# Fitting a nanobody to a Streptomyces carrier domain protein

The starting design is a nanobody that lays its three CDR loops and part of its framework against a largely helical face of its target, a carrier domain-containing protein from Streptomyces. Every structure and outcome here comes from a prediction model, not from measurement.

Target: MQKNAGAEATTLPWLQTTVREVLQLAESEEVAARTLRELAATSLQTVGVQYRILRESAVQVEMSELIGDTTVAELAALIDGRRQSAA

Starting nanobody: QLQLVETGGGLVKPGGSLRLSCVVSGFSVDLPFMAWVRQAPGKELEWVSSIYWDYGATYYEDSVKGRFTISTDNAKNTLYLQMSSLKPEDTAVYYCARFDFSEHHFLFIHWGQGTQVTVSS

Numbering is sequential along each chain, with no antibody scheme applied. Binder Phe33, Tyr52, Phe99 and Phe101 gather around target Tyr51, while binder Val37, Leu45, Phe99, Ile109 and Trp111 surround target Leu44. Each step makes one or more swaps in the running best. Residues belong to the binder unless marked as the target's.

## 1. D30G/G56D/H105G

Asp30 in CDR1 and Gly56 in CDR2 make no steady contact, while His105 in CDR3 rests against target Glu21. What does changing all three do?

Prediction: The design ranks better and becomes the running best. Gly105 makes a backbone hydrogen bond to target Arg52, positions 30 and 56 stay free, and Phe99 leaves target Gly48. Glycine may let CDR3 settle more comfortably, though no single swap can take the credit.

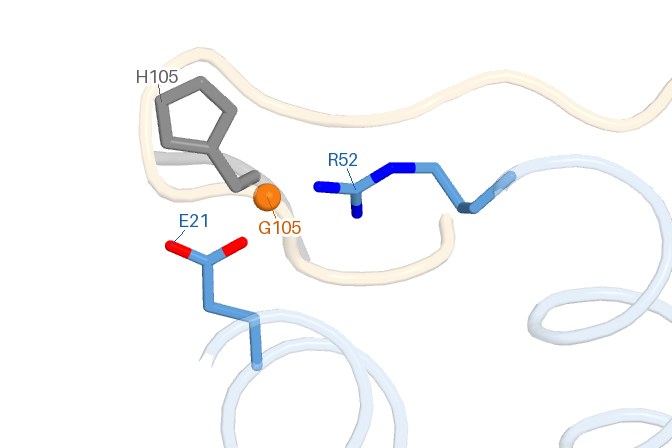
H105G beside target Glu21 and Arg52, with the old side chain gray, the new residue orange and the target blue. Here and below, any dashes link polar atoms that lie close in one sampled model; the discussion ignores those that don't recur across predictions.

## 2. Y52F/F99Y/F101L

Tyr52 in CDR2 hydrogen-bonds to target Gln50 and meets target Tyr51 and Leu54. In CDR3, Phe99 covers target Leu44 and Val47, and Phe101 covers target Gly48, Tyr51 and Arg52. How do three conservative swaps fare?

Prediction: They score below the running best. Tyr99 bonds to the backbone of target Leu44 and Leu101 reaches target Arg55, but Phe52 lacks the hydrogen bond and Trp111 leaves target Leu44. The losses may outweigh the gains.

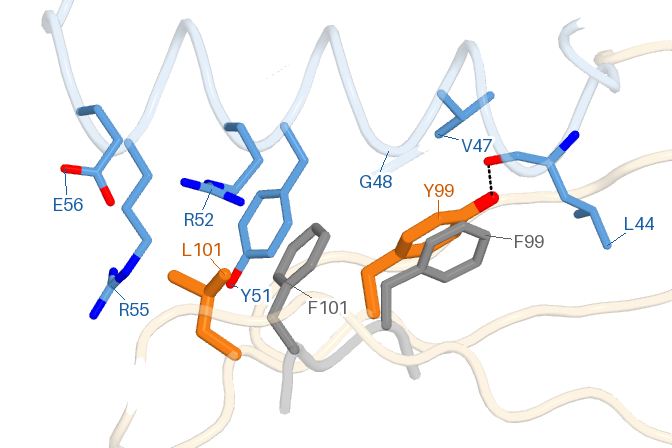
F101L and F99Y with target Leu44, Val47, Tyr51, Arg52 and Arg55.

## 3. Y59T/F99Q/F106P

Tyr59 in CDR2 touches target Gln50 and Glu62 and hydrogen-bonds to target Gln60. Phe99 lies on target Leu44 and Val47, and Phe106 in CDR3 on target Glu21 and Gln24. What happens without these aromatics?

Prediction: The design ranks far worse, and the model cannot place it reliably. Polar glutamine on a hydrophobic patch is one possible cause.

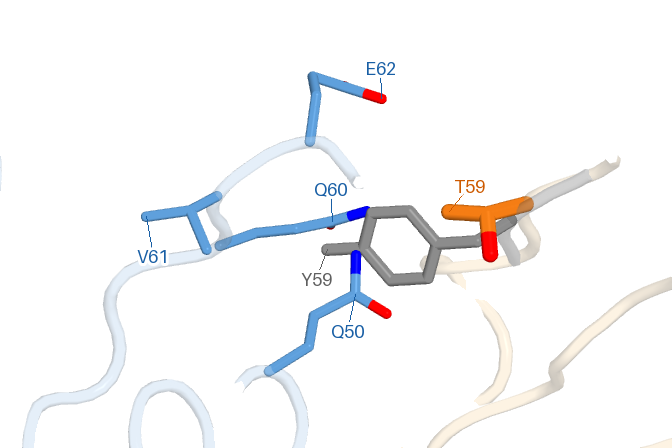
Y59T with target Gln50, Gln60, Val61 and Glu62.

## 4. Y52K

What if lysine takes the place of Tyr52 against target Gln50, Tyr51 and Leu54?

Prediction: By the model, this nanobody is far less likely to bind, and no dependable pose emerges. A flexible, charged chain probably cannot reproduce the ring's packing.

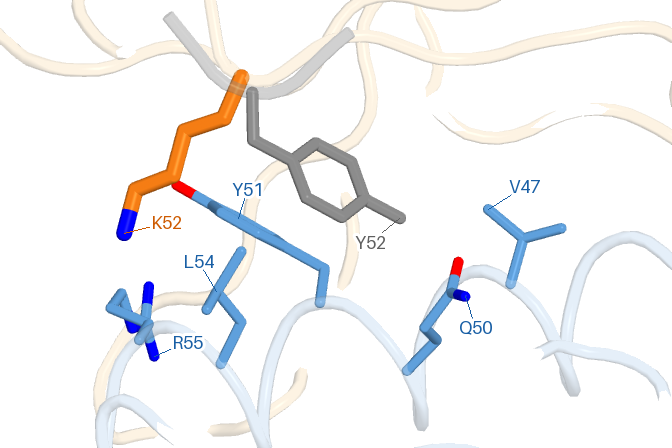
Y52K laid onto the earlier design's pose, near target Gln50, Tyr51 and Leu54.

## 5. Y52L/Y55V/F106T

Tyr52 meets target Gln50, Tyr51 and Leu54, its CDR2 neighbour Tyr55 meets target Leu54 and Arg55, and Phe106 meets target Glu21 and Gln24. How do smaller side chains compare?

Prediction: The modelled interface deteriorates. Leu52 still contacts target Tyr51 and Leu54, but Val55 and Thr106 only graze their partners, and positions 52 and 105 lose their hydrogen bonds. A new salt bridge from Asp54 to target Arg55 apparently does not compensate.

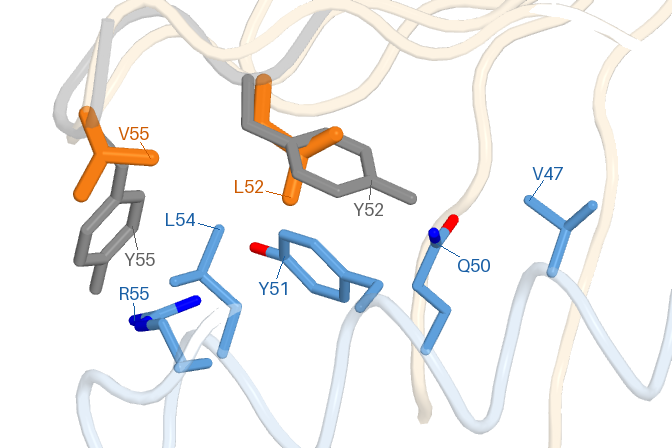
Y52L and Y55V with target Gln50, Tyr51, Leu54 and Arg55.

## 6. L107I

Leu107 in CDR3 sits against target Val22 and Gln45. What does its isomer do there?

Prediction: It scores far below the running best. Ile107 keeps only target Val22, and Gly105 loses its bond to target Arg52. Branching nearer the backbone may distort the loop.

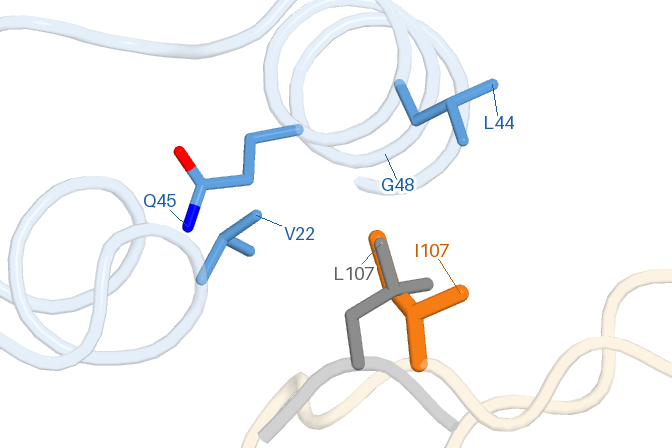
L107I with target Val22, Leu44, Gln45 and Gly48.

## 7. P32Y/F33I/Y59Q

In CDR1, Pro32 brushes target Tyr51, and Phe33 presses on target Val47 and Tyr51. Tyr59 engages target Gln50, Gln60 and Glu62. Which way do these swaps move the design?

Prediction: It ranks worse. Tyr32 finds no steady partner, Ile33 loses target Val47, and Gln59 only skims the surface, although Trp47 gains a backbone hydrogen bond to target Ser43. Thinner packing at 33 and 59 is a plausible reason.

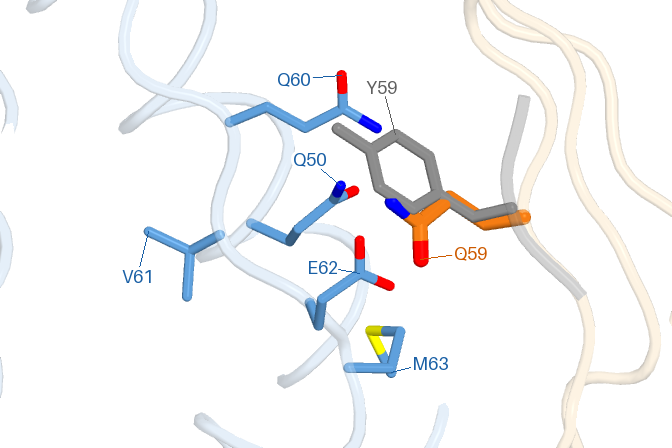
Y59Q with target Gln50, Gln60, Glu62 and Met63.

## 8. P32Y

What about replacing only Pro32, with its light touch on target Tyr51?

Prediction: This scores above the running best and is carried forward. Tyr32 has no lasting contact, and the only gain is Leu107 reaching target Leu44, so contacts explain little. The result suggests that step 7 suffers from one or both of its other swaps.

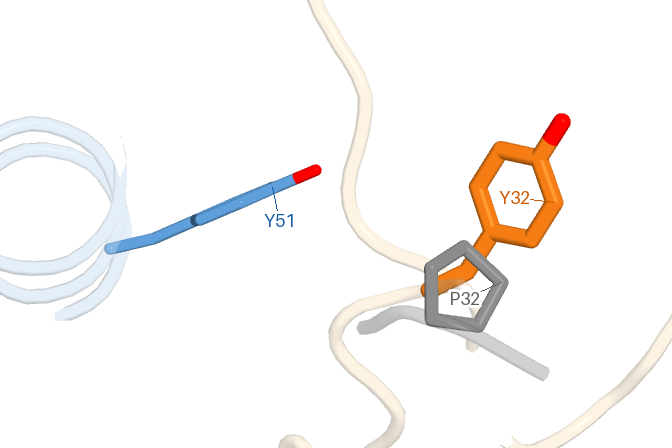
P32Y with target Tyr51.

## 9. F106G

Phe106 lies across target Glu21 and Gln24. What follows from removing its side chain?

Prediction: The ranking hardly moves, and the running best keeps Phe106. Gly106 makes only glancing contacts, while Tyr55 gains a hydrogen bond to the backbone of target Arg55. A ring on this polar patch seems to add little.

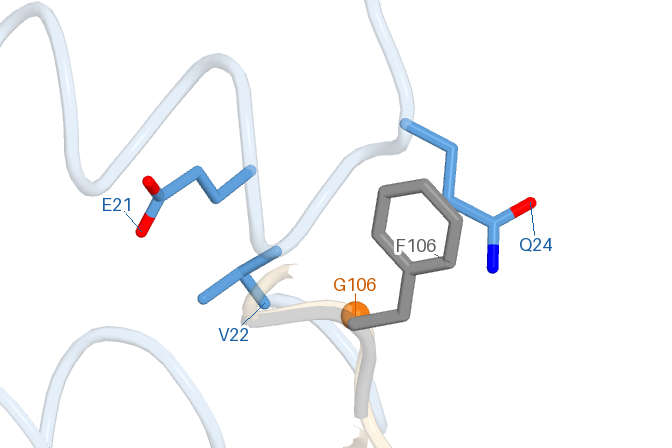
F106G with target Glu21, Val22 and Gln24.

## 10. F101D

Phe101 now spans target Val22, Gly48, Tyr51, Arg52 and Arg55. How does a small acid fare there?

Prediction: It scores about level and is not adopted. Asp101 forms salt bridges with both target arginines and a hydrogen bond to target Tyr51, but Phe99 and Leu107 lose target Leu44. Charge pairing may roughly offset the lost packing.

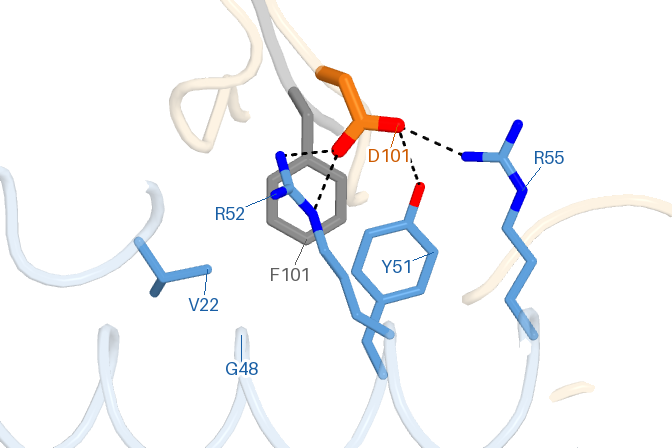
F101D with target Tyr51, Arg52 and Arg55.

## 11. W53Q/D54E/F101D

Trp53 and Asp54 in CDR2 have no steady partners. What if they change along with Phe101, whose contacts include target Tyr51, Arg52 and Arg55?

Prediction: The design is about as likely to bind, by the model, and the running best stands. Asp101 repeats its polar contacts, while Gln53 and Glu54 stay off the target, which may explain why they are tolerated.

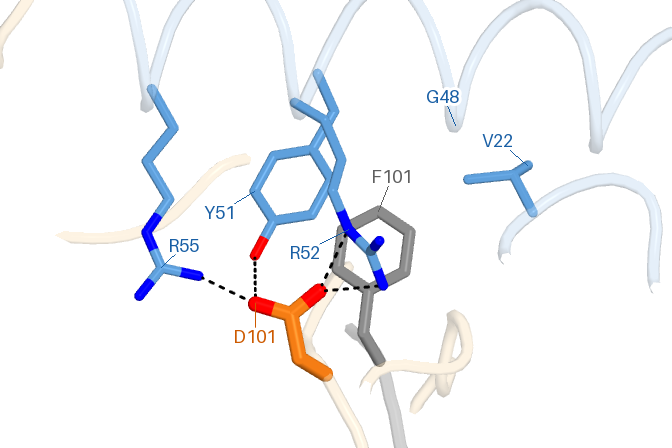
F101D among target Val22, Gly48, Tyr51, Arg52 and Arg55.

## 12. F33Q/D100Y/F101E

Phe33 and Phe101 both lean on target Tyr51, which Asp100 in CDR3 just grazes. What comes of removing two rings and adding another?

Prediction: The variant ranks far worse, with no trustworthy pose. Since position 101 tolerates aspartate, suspicion falls more on F33Q or D100Y, but neither is tested alone.

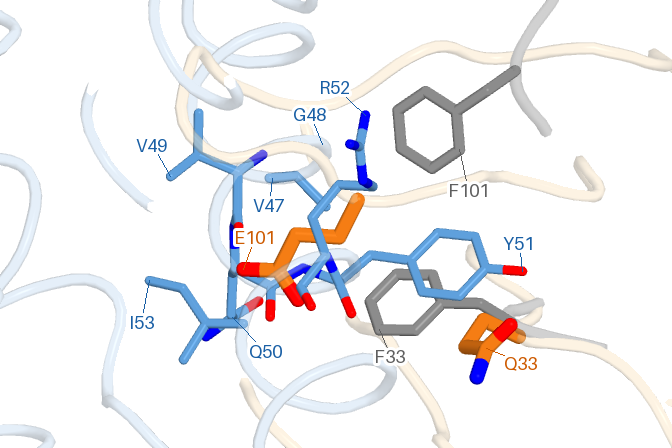
F101E and F33Q laid onto the earlier design's pose, near target Val47, Tyr51 and Arg52.

## 13. Y52D

Tyr52 rests on target Tyr51 and Leu54, near target Arg55. How does aspartate do here?

Prediction: The modelled interface deteriorates sharply. Asp52 forms a salt bridge with target Arg55 but loses target Tyr51, and Trp53 replaces Tyr55 against that arginine. With both charges faring badly, this site appears to favor the neutral ring.

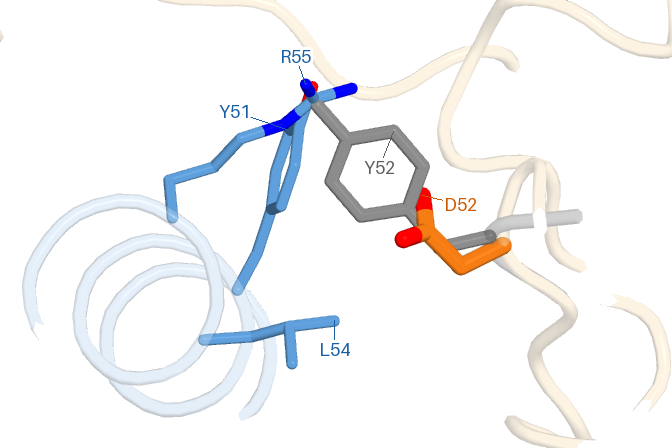
Y52D with target Tyr51, Leu54 and Arg55.

## 14. Y52E/Y55W/L107F

Tyr52 contacts target Tyr51 and Leu54, Tyr55 target Leu54 and Arg55, and Leu107 target Leu44 and Gln45. What do an acid and two bulkier residues bring?

Prediction: The design scores far below the running best. Glu52 loses target Tyr51, Trp55 trades target Arg55 for a backbone hydrogen bond to target Gln60, and Phe107 shifts to target Val22 and Gly48. Earlier single swaps make both 52 and 107 plausible causes.

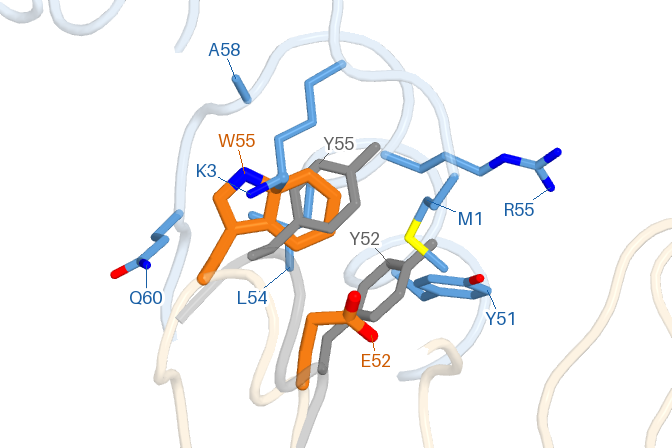
Y55W and Y52E with target Tyr51, Leu54, Arg55 and Gln60.

## 15. V29S/Y52F/D56G

Val29 in CDR1 has no steady contact, Tyr52 lies on target Tyr51 and Leu54, and Asp56 now makes a backbone hydrogen bond to target Gln60. Where does this combination land?

Prediction: It ranks far worse. Phe52 keeps both partners and adds target Arg55, but Gly56 loses the bond, and Leu45 and Leu107 leave target Leu44. Altered loop shapes may shift the whole nanobody, though the swaps cannot be separated.

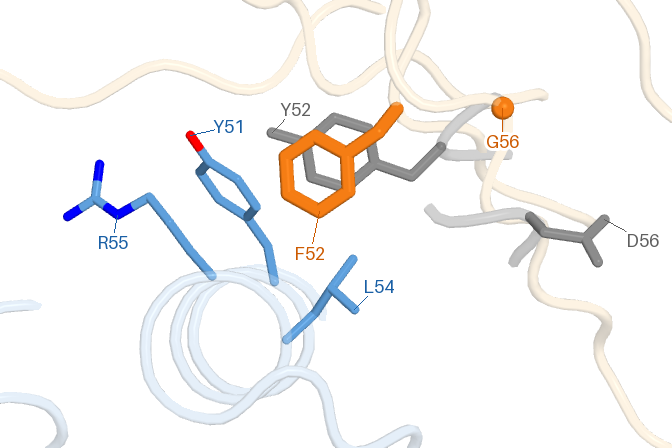
Y52F and D56G with target Tyr51, Leu54 and Arg55.

## 16. T58I

Thr58 in CDR2 has no regular contact with the target. What does isoleucine change?

Prediction: The ranking is essentially unchanged, and the swap is not kept. Ile58 also stays clear of the target, which probably explains the result.

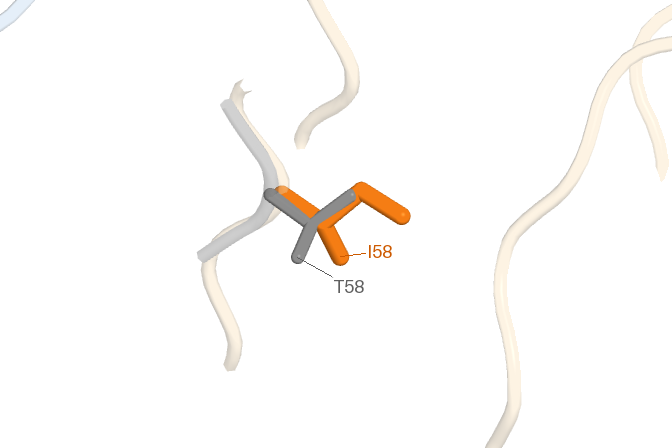
T58I, with no target residue near enough to draw.

## What this target wants

The overall best comes from step 8. It carries D30G/P32Y/G56D/H105G and ranks far better than the start, with a confidently predicted interface.

Final nanobody: QLQLVETGGGLVKPGGSLRLSCVVSGFSVGLYFMAWVRQAPGKELEWVSSIYWDYDATYYEDSVKGRFTISTDNAKNTLYLQMSSLKPEDTAVYYCARFDFSEHGFLFIHWGQGTQVTVSS

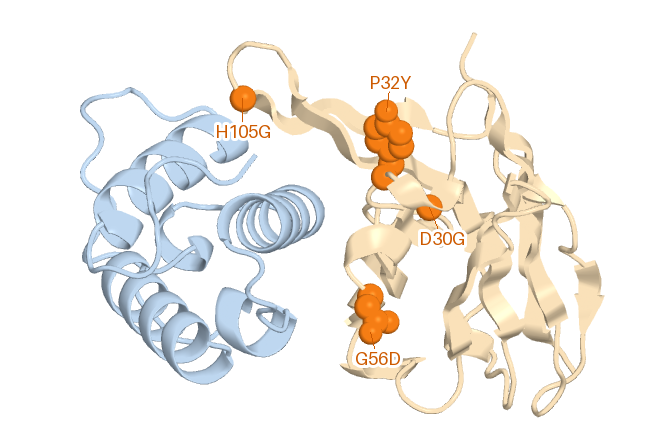
The final complex, with the target pale blue, the binder pale orange and side chains that differ from the start as orange spheres.

The predictions favor keeping two packed patches. Aromatic Phe33, Tyr52 and Phe99 meet target Tyr51, with Tyr55 on target Leu54 and Tyr59 on target Gln50 alongside. Hydrophobic Val37, Leu45, Leu107, Ile109 and Trp111 enclose target Leu44, while Trp47 covers target Val47 and Met63.

The favored swaps may work through loop shape: Tyr32 helps without steady contact, while Gly30, Asp56 and Gly105 are supported only as a group. Position 101 accepts phenylalanine or aspartate beside the target's arginines, position 106 accepts glycine, and 53, 54 and 58 tolerate the swaps tried.

The clearest things to avoid are a charge at 52 and isoleucine at 107. Every design that replaces Tyr52 or Leu107 ranks worse. So does every design that changes 33, 55, 59 or 99, although that evidence comes only from combined swaps.